User: The target is a bacterial MaoC family dehydratase.

Target sequence: MTAPTSTSLVGTELPDLHPDEVTRATLALFAGASGDHNPIHIDTDAARAAGFDDVLAHGMLSMAFLGRLVTSWVPLGAVRSLKARFSAMTPVHARPHCTGRVTAVEQGADGELLARIALAVRLADGTLTVRGEAVVAADSLPTT

Starting minibinder: MSRITVDLEKRELTIEVDPKDAEPLLTIVALRYRGAEGLSPEEREEIKRLIEEKLPDFPKIARAFSGY

The predicted pose of the binder on its target:
């Protein structure tokens, strides 16, 4: 009858996210929605002139995937922080794979029990495009 | 107080959400909206209005990470 302890959450691998393929249409729509009209995301000729094989995704699209991932586990009001470090480009036609694993449960300054979750976005070839971290109210996480 | 912190040398973006401040929860909503998946057209329009009203800095943040 006891509530889960902080130790029982650490190491939990939370449900992952497989966003739809990053298509040229995806990038066009995201360029409009974000206001980021850098031609390396839109115009294949511009991307090649900049030294890339083809257009590539906005870094903020991957941050958006992390936002979707975290809010698939917890209600929006349970999120305390979201951090991302960008380490590689996401090419057009990528099928990103987004994952999260609980690495710690700790008390915050106000006594709230917090879960720290390591986040990652990877390409099919294993390339890490984003390393991230979320902090959420621990009691908001699914228990099974 | 909620904050958005950008470190371009480390290529890091941090969003800190104060649970007593409803406005910063919209930062995570804005990121989800920019991904577009899982939202109805009606939800997208409502979130777009909220972003424009409450998160005027979002375009600057997006541009800061445009090349990544």
């Amino acid at each position: 009858m006891t509530a889960p302890t902080s130790t029982s959450l650490v190491g939990t691998e939370l449900p992952d996210l497989h966003p739809d393929e990053v298509t040229r249409a995806t990038l066009a729509l995201f360029a409009g929605a974000s206001g980021d009209h850098n031609p390396i995301h839109i115009d294949t000729d511009a991307a090649r002139a900049a030294g890339f094989d083809d257009v590539l995704a906005h870094g903020m699209l991957s941050m958006a995937f992390l936002g979707r991932l975290v809010t698939s586990w917890v209600p929006l009001g349970a999120v305390r922080s979201l951090k991302a470090r960008f380490s590689a480009m996401t090419p057009v036609h990528a099928r990103p794979h987004c994952t999260g694993r609980v690495t710690a449960v700790e008390q915050g300054a106000d006594g709230e029990l917090l879960a720290r979750i390591a986040l990652a976005v990877r390409l099919a070839d294993g390339t890490l495009t984003v390393r991230g971290e979320a902090v959420v109210a621990a009691d908001s996480l699914p228990t099974t | 107080m909620s904050r958005i912190t950008v470190d371009l040398e480390k290529r890091e973006l941090t969003i800190e959400v104060d649970p007593k401040d409803a406005e910063p929860l919209l930062t995570i909503v804005a990121l989800r909206y920019r991904g577009a998946e899982g939202l109805s057209p009606e939800e997208r329009e409502e979130i777009k209005r909220l972003i424009e009203e409450k998160l005027p800095d979002f375009p600057k943040i997006a541009r800061a990470f445009s090349g990544y």

Reply: Every structure and binding effect described here is predicted by computation, not measured.

User: How does the binder fare with Lys10→Glu, Thr14→Tyr and Leu25→Phe?

Reply: These sit in a loop, strand 2 and helix 1. The starting binder has no reliable placement on the target, so their contacts are unknown. The mutant ranks worse. Its placement is also uncertain, and the start remains the running best.

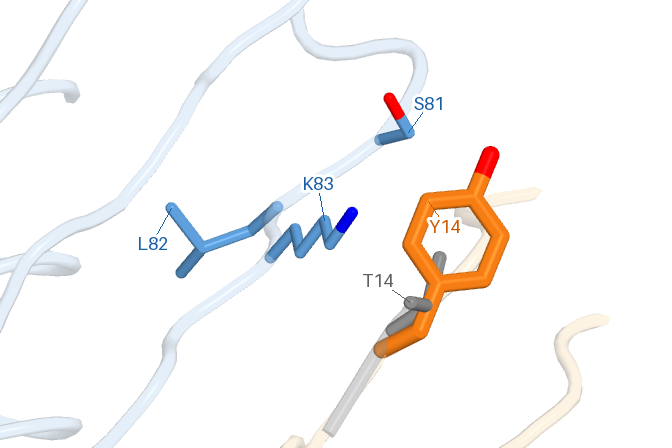
Thr14→Tyr with target Ser81, Leu82 and Lys83; the old side chain is gray, the new one orange and the target's residues blue. Each close-up shows one of several predicted models, with close polar atoms joined by dashes; only those that persist from model to model count as bonds in the text.

User: What about Pro19→Tyr in a loop and Phe65→Trp in helix 3?

Reply: Neither original residue has known partners. The calculation disfavors the pair, and no dependable structure shows why.

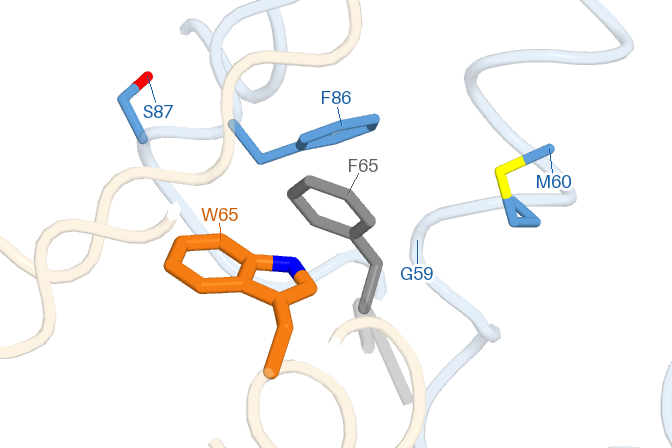
Phe65→Trp with target Gly59, Met60, Phe86 and Ser87.

User: And Arg11→Trp with Glu12→Tyr?

Reply: Aromatic rings replace charged strand 2 residues whose contacts are unknown. This ranks worse, with the binder's position still unresolved.

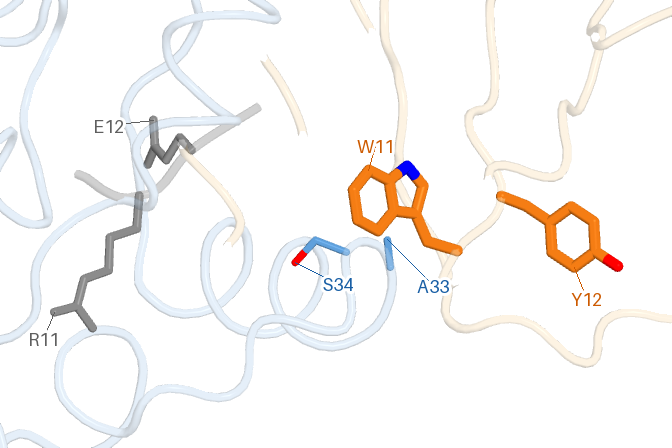
Arg11→Trp and Glu12→Tyr with target Ala33 and Ser34, the old binder laid onto the new pose.

User: What do Lys10→Arg, Leu13→Ile and Gly35→Ala do?

Reply: These are conservative edits in strand 2 and the loops, again without known partners. The ranking is about the same and no clear binding mode emerges, so the start is kept.

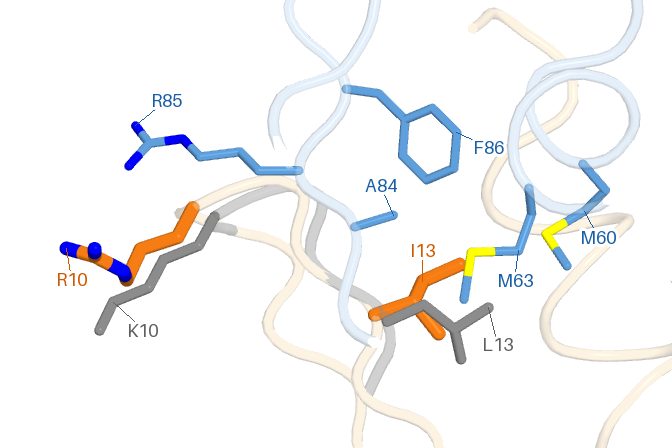
Leu13→Ile and Lys10→Arg with target Met60, Met63, Ala84, Arg85 and Phe86.

User: How about Arg11→Lys, Glu12→Arg and Phe58→Leu?

Reply: They reverse a charge on strand 2 and remove a ring from helix 3 of the unplaced binder. The mutant is disfavored, and its model is too uncertain to supply a reason.

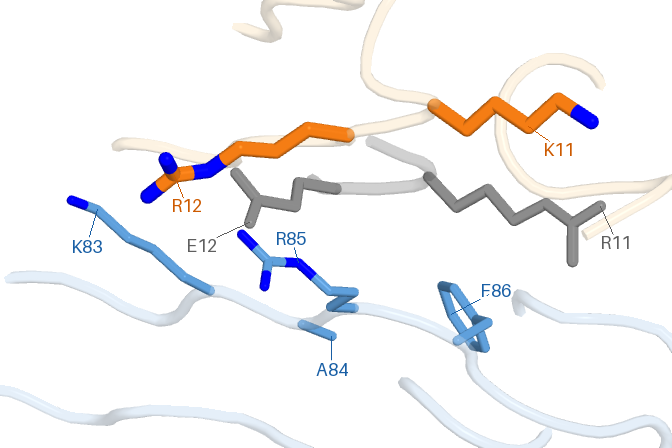
Glu12→Arg and Arg11→Lys with target Lys83, Ala84, Arg85 and Phe86.

User: What happens with Leu25→Phe, Arg32→Ser and Gly67→Pro?

Reply: Leu25 and Arg32 lie in helix 1 and Gly67 in the tail, all without assignable contacts. This mutant ranks far better, docks confidently and becomes the running best. Phe25 nestles against target Gly67, Thr71, Leu76, Val79 and Leu82. Ser32 fits against target Ala64, Phe65 and Arg68, with a backbone hydrogen bond to that arginine, while Pro67 grazes target Ile40, Leu56 and Met89. Plausibly the ring fills a hydrophobic patch while serine removes bulk and like charge beside target Arg68. No edit is isolated, though, and Leu25→Phe also appears in the disfavored first mutant.

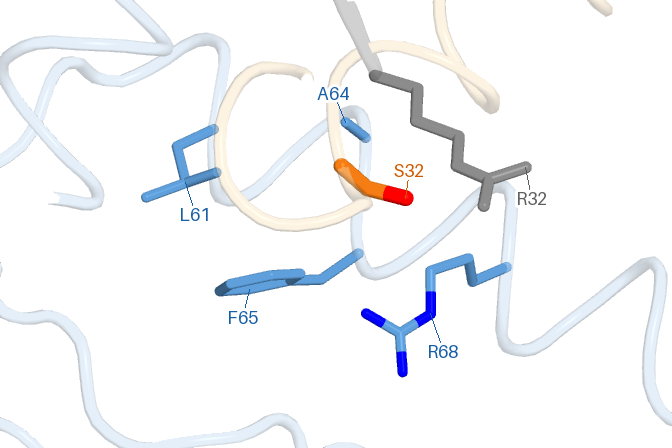
Arg32→Ser with target Leu61, Ala64, Phe65 and Arg68, the old binder laid onto the new pose.

User: From there, what about Leu26→Phe, Ile28→Trp and Glu37→Ala?

Reply: In helix 1, Leu26 touches target Leu76 and Ile28 touches target Ala64; loop residue Glu37 meets target Leu29. The combination ranks worse. Phe26 spreads onto the patch that Phe25 uses, Trp28 only brushes target Ser34, and Ala37 has no lasting partner. Binder Val17 also loses target Val79 and Arg80, suggesting that the added bulk displaces the binder.

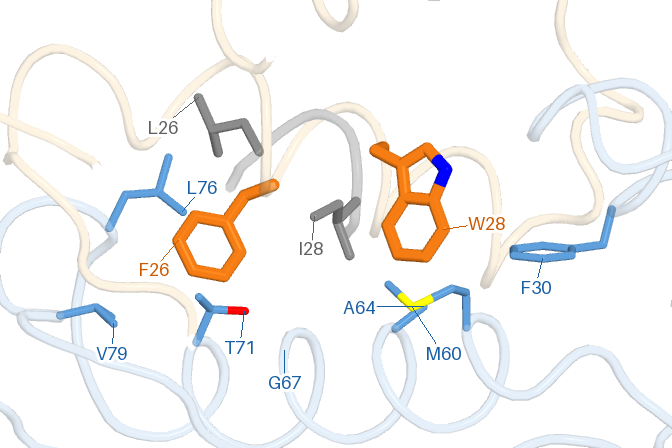
Leu26→Phe and Ile28→Trp with target Phe30, Met60, Ala64, Thr71, Leu76 and Val79.

User: And Gly35→Val with Ala62→Ser?

Reply: Loop residue Gly35 skims target Thr26 and Leu29, and Ala62 in helix 3 rests on target Asp36. The calculation favors this pair, and both edits carry forward. Val35 packs against target Leu29 and Phe30, while Ser62 hydrogen-bonds to target Asp36 and touches Met60. Nearby hydrogen bonds rearrange, with binder Ser66 trading target Asp36 and His41 for Asn38. The added nonpolar surface, the hydroxyl or both could be responsible.

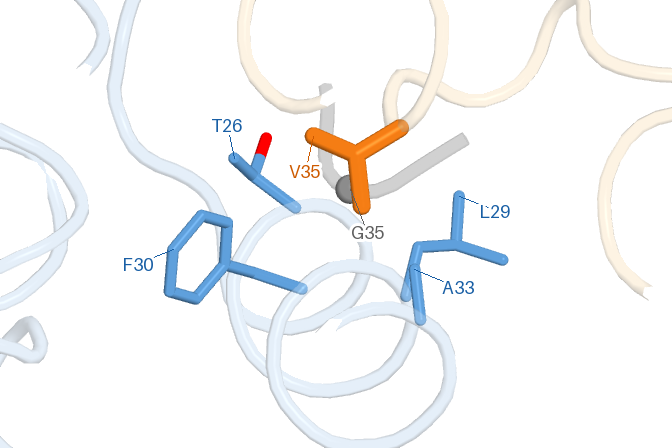
Gly35→Val with target Thr26, Leu29, Phe30 and Ala33.

User: What of Ile28→Leu, Arg44→Lys and Ser62→Ala?

Reply: Ile28 lies against target Met63 and Ala64, Arg44 in helix 2 touches target Leu29, and Ser62 bonds to target Asp36. The result ranks worse. Leu28 keeps the same partners, but Lys44 lets go and Ala62 cannot make the hydrogen bond. Binder Arg63 and Ser66 also lose their bonds to target Asp36 and Asn38, so a disrupted polar network may contribute.

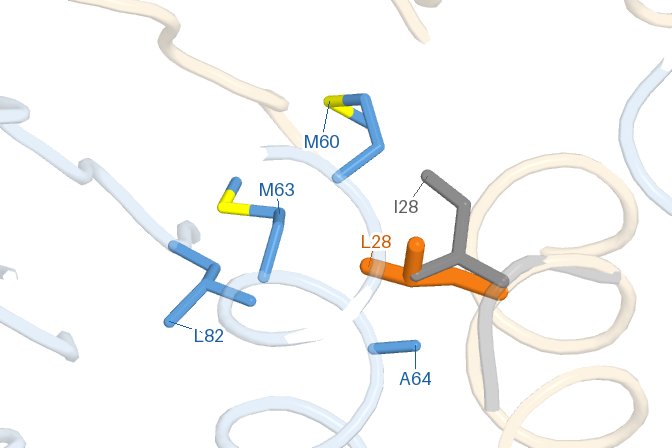
Ile28→Leu with target Met60, Met63, Ala64 and Leu82.

User: How do Pro19→Gly and Pro67→Phe fare?

Reply: Pro19 lightly touches target Gly77 and Arg80, and Pro67 sits against target Phe52 and Met89. Replacing them is disfavored. Gly19 has no stable contact, and although Phe67 reaches target Ile40 and Phe52, neighboring Tyr68 loses its backbone bond to target Gly59. The rigid prolines may hold these loops in useful shapes.

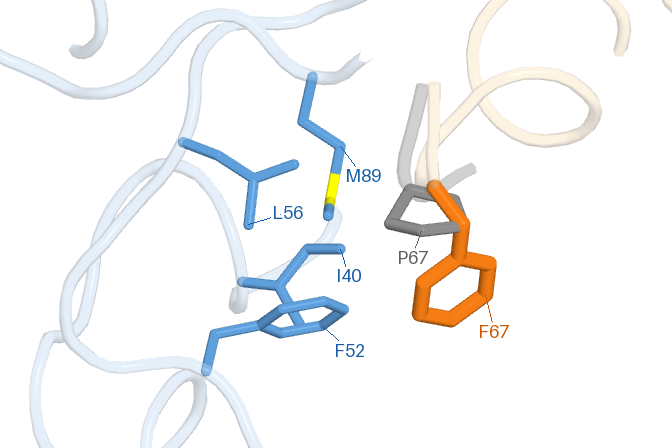
Pro67→Phe with target Ile40, Phe52, Leu56 and Met89.

User: What about Lys10→Met, Glu16→Arg and Ala22→Thr?

Reply: Lys10 grazes target Arg85, Glu16 grazes target Arg80 and Ser81, and Ala22 in helix 1 meets target Leu76. The ranking is essentially unchanged, so the edits are dropped. Each new residue keeps the old partners, which suggests tolerant positions at the interface's edge.

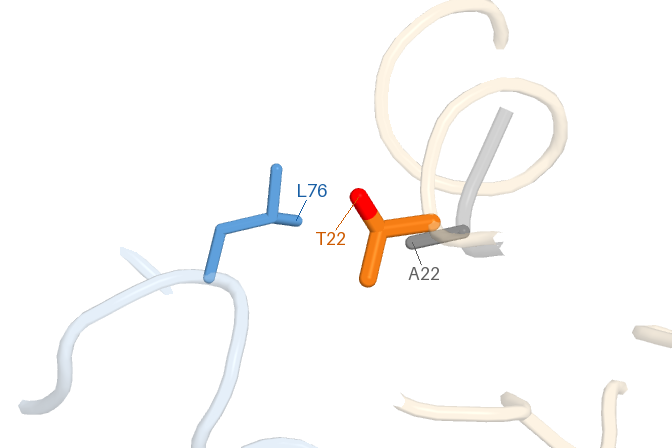
Ala22→Thr with target Leu76.

User: And Ile28→Phe alone?

Reply: Ile28 contacts target Met63 and Ala64. The mutant ranks about level with the running best, which stays. Phe28 meets the same residues, so the ring seems to fit without adding much.

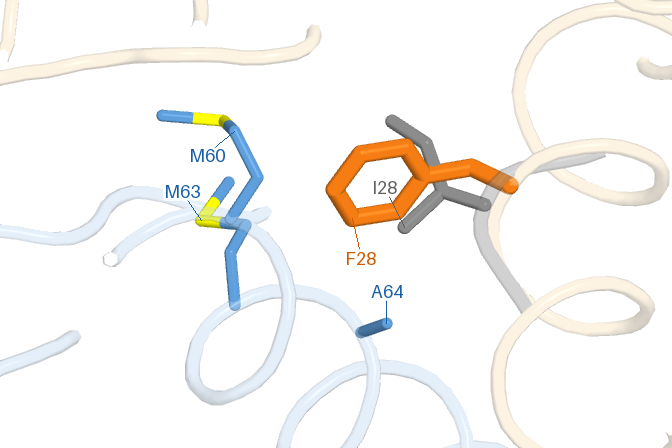
Ile28→Phe with target Met60, Met63 and Ala64.

User: What does Arg34→Val do?

Reply: Arg34, at the end of helix 1, has no consistent target partner. The calculation strongly favors this edit, making it the running best. Val34 packs against target Phe30 and Ala33. Binder Lys48 also reaches target Ala33 and Ser32 regains its backbone bond to target Arg68, though Val35 loses target Phe30. This edit earns the credit alone, probably because a compact hydrophobic side chain suits that nonpolar patch better than a long, charged one.

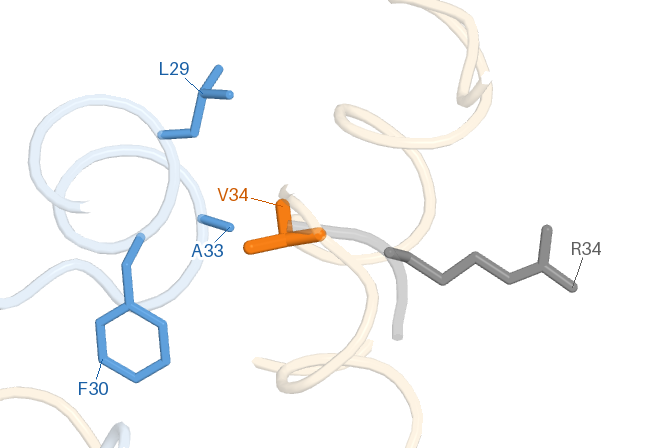
Arg34→Val with target Leu29, Phe30 and Ala33.

User: How about Pro59→Arg with Tyr68→Phe?

Reply: Pro59 in helix 3 touches target Gly35. Tyr68 lies along target Phe86 through Met89 and bonds to the backbone of target Gly59. The mutant ranks worse. Arg59 keeps its partner and Phe68 loses only target Ser87, while binder Arg63 gains a salt bridge to target Asp36 and Ser32 loses a hydrogen bond to target Arg68. These mixed changes give no clear cause.

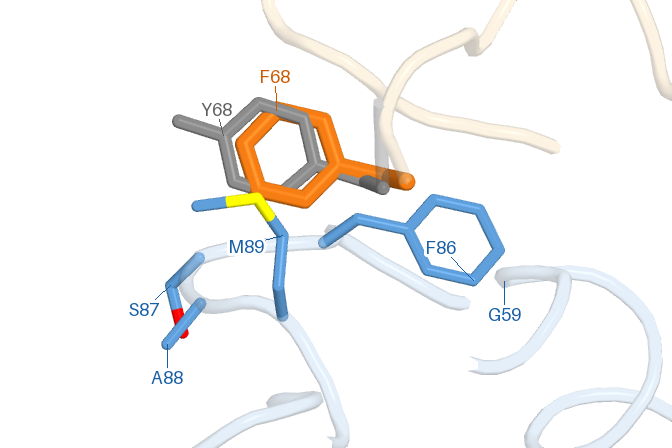
Tyr68→Phe with target Gly59, Phe86, Ser87, Ala88 and Met89.

User: What happens with Ser32→Met?

Reply: Ser32 sits against target Ala64, Phe65 and Arg68, bonding to the arginine through both backbone and hydroxyl. Methionine is disfavored. It keeps those neighbors but neither hydrogen bond, and binder Ala22, Ile28 and Tyr33 lose contacts. A small polar residue likely lets helix 1 settle closer.

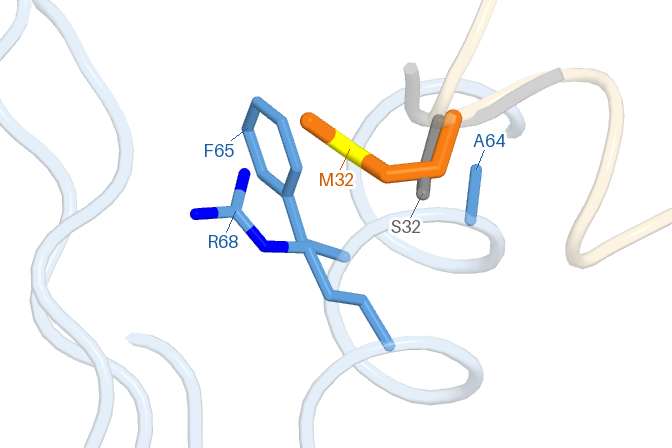
Ser32→Met with target Ala64, Phe65 and Arg68.

User: And Phe25→Pro?

Reply: Phe25 covers target Gly67, Thr71, Leu76, Val79 and Leu82. This mutant ranks far worse. Pro25 reaches only target Leu76, and Ser32 loses its bonds to target Arg68. Proline probably both empties the hydrophobic patch and distorts helix 1.

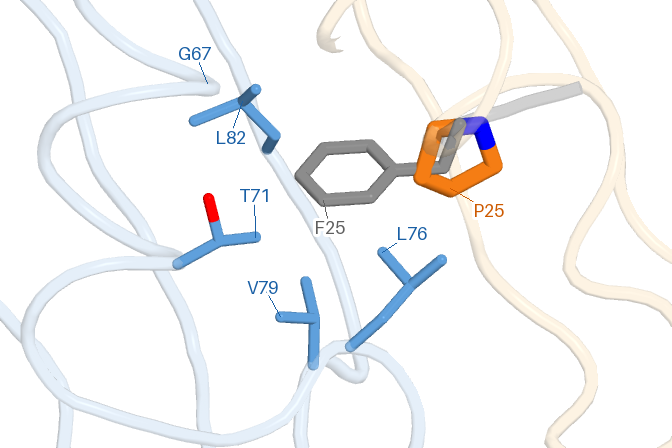
Phe25→Pro with target Gly67, Thr71, Leu76, Val79 and Leu82.

User: What about Thr14→Ile, Ile61→Leu and Ser62→Asn?

Reply: Thr14 brushes target Leu82 and Lys83, Ile61 brushes target Met60, and Ser62 bonds to target Asp36. The calculation heavily disfavors the set. Ile14 rests on target Lys83 and Leu61 changes little, but Asn62 leaves target Asp36 for the backbone of Ser34. Binder Arg63 loses its backbone bond to that aspartate too. As with Ala62, losing this anchor is a plausible cause, though neither replacement is tested alone.

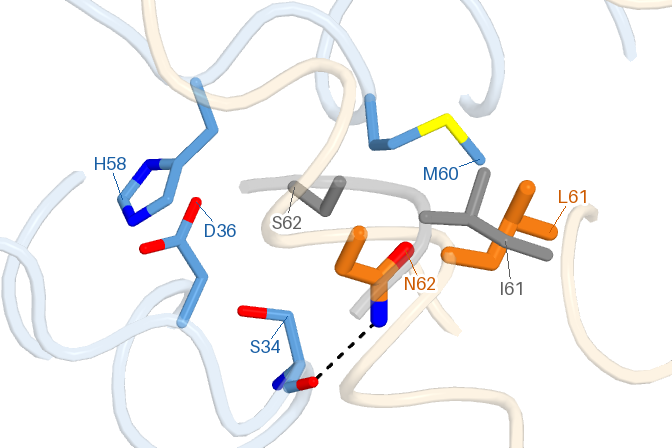
Ser62→Asn and Ile61→Leu with target Ser34, Asp36, His58 and Met60.

User: How do Thr14→Leu, Ile51→Tyr and Phe65→Tyr fare?

Reply: Thr14 skims target Leu82 and Lys83, Ile51 in helix 2 skims target Ala33 and Ser34, and Phe65 meets target Phe86. The ranking is much worse. Yet Leu14 packs against target Lys83, Tyr51 against target Ser34, and Tyr65 against target Met60 and Phe86, so the contacts do not explain the drop. Buried hydroxyls or the loss of a strand-favoring threonine might be costly.

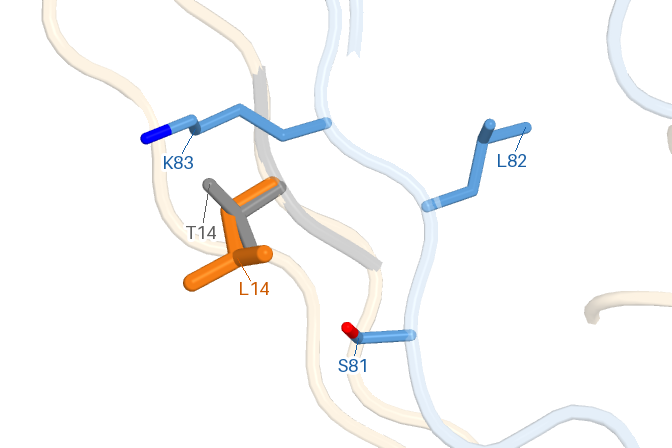
Thr14→Leu with target Ser81, Leu82 and Lys83.

User: What do Ile28→Phe, Glu37→Pro and Gly38→Ser do?

Reply: Ile28 touches target Met63 and Ala64, while loop residues Glu37 and Gly38 have no persistent target contact. This mutant ranks better and becomes the running best. Phe28 keeps the same partners, and Pro37 and Ser38 remain unengaged. Elsewhere, binder Thr14, Val35 and Phe65 gain packing against target Lys83, Phe30 and Met60, respectively. Since Ile28→Phe alone is neutral in an earlier design, the gain may come from a stiffer loop or from the combination.

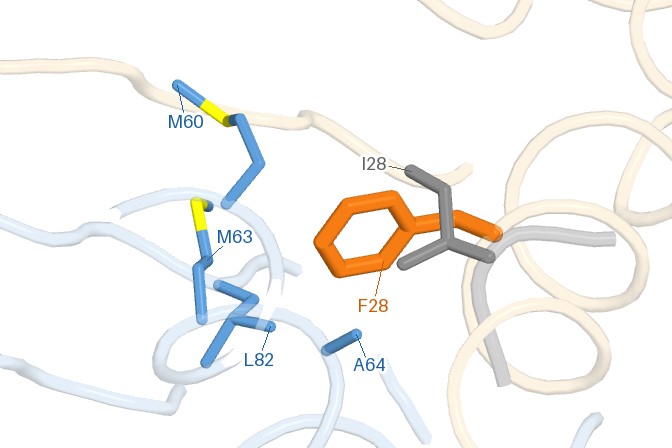
Ile28→Phe with target Met60, Met63, Ala64 and Leu82.

User: Which design is best overall?

Reply: That last mutant, which ranks far better than the start and has a confidently predicted interface. It carries Leu25→Phe, Ile28→Phe, Arg32→Ser, Arg34→Val, Gly35→Val, Glu37→Pro, Gly38→Ser, Ala62→Ser and Gly67→Pro.

Final sequence: MSRITVDLEKRELTIEVDPKDAEPFLTFVALSYVVAPSLSPEEREEIKRLIEEKLPDFPKISRAFSPY

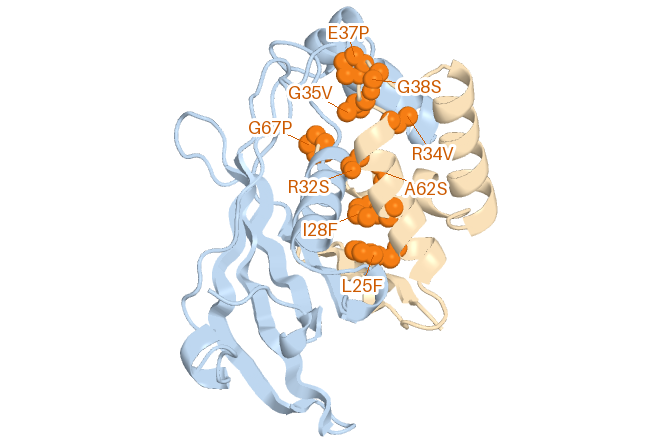
The final complex, with the target pale blue, the binder pale orange and side chains that differ from the start as orange spheres.

User: What does this target want from a binder?

Reply: The predictions favor hydrophobic side chains along helix 1 and just beyond it: Phe25 on target Leu76, Val79 and Leu82, isoleucine or phenylalanine at 28 on target Met63 and Ala64, and valines at 34 and 35 around target Phe30. At 32 they prefer a small serine that bonds to target Arg68. Single edits give the clearest support for Phe25, Ser32 and Val34.

The favored design also pairs the backbone of binder residues 11, 13, 15 and 17 with the target strand from Arg80 to Phe86. Ser62 and Arg63 hydrogen-bond to target Asp36, Pro67 rests on target Phe52 and Met89, and Tyr68 bonds to the backbone of target Gly59.

The calculation argues against proline at 25, methionine at 32 and arginine at 34. Less certainly, because the edits come in groups, it disfavors large rings at both 26 and 28, replacing Ser62, and removing the prolines at 19 and 67. Extra contacts alone do not ensure better predicted binding.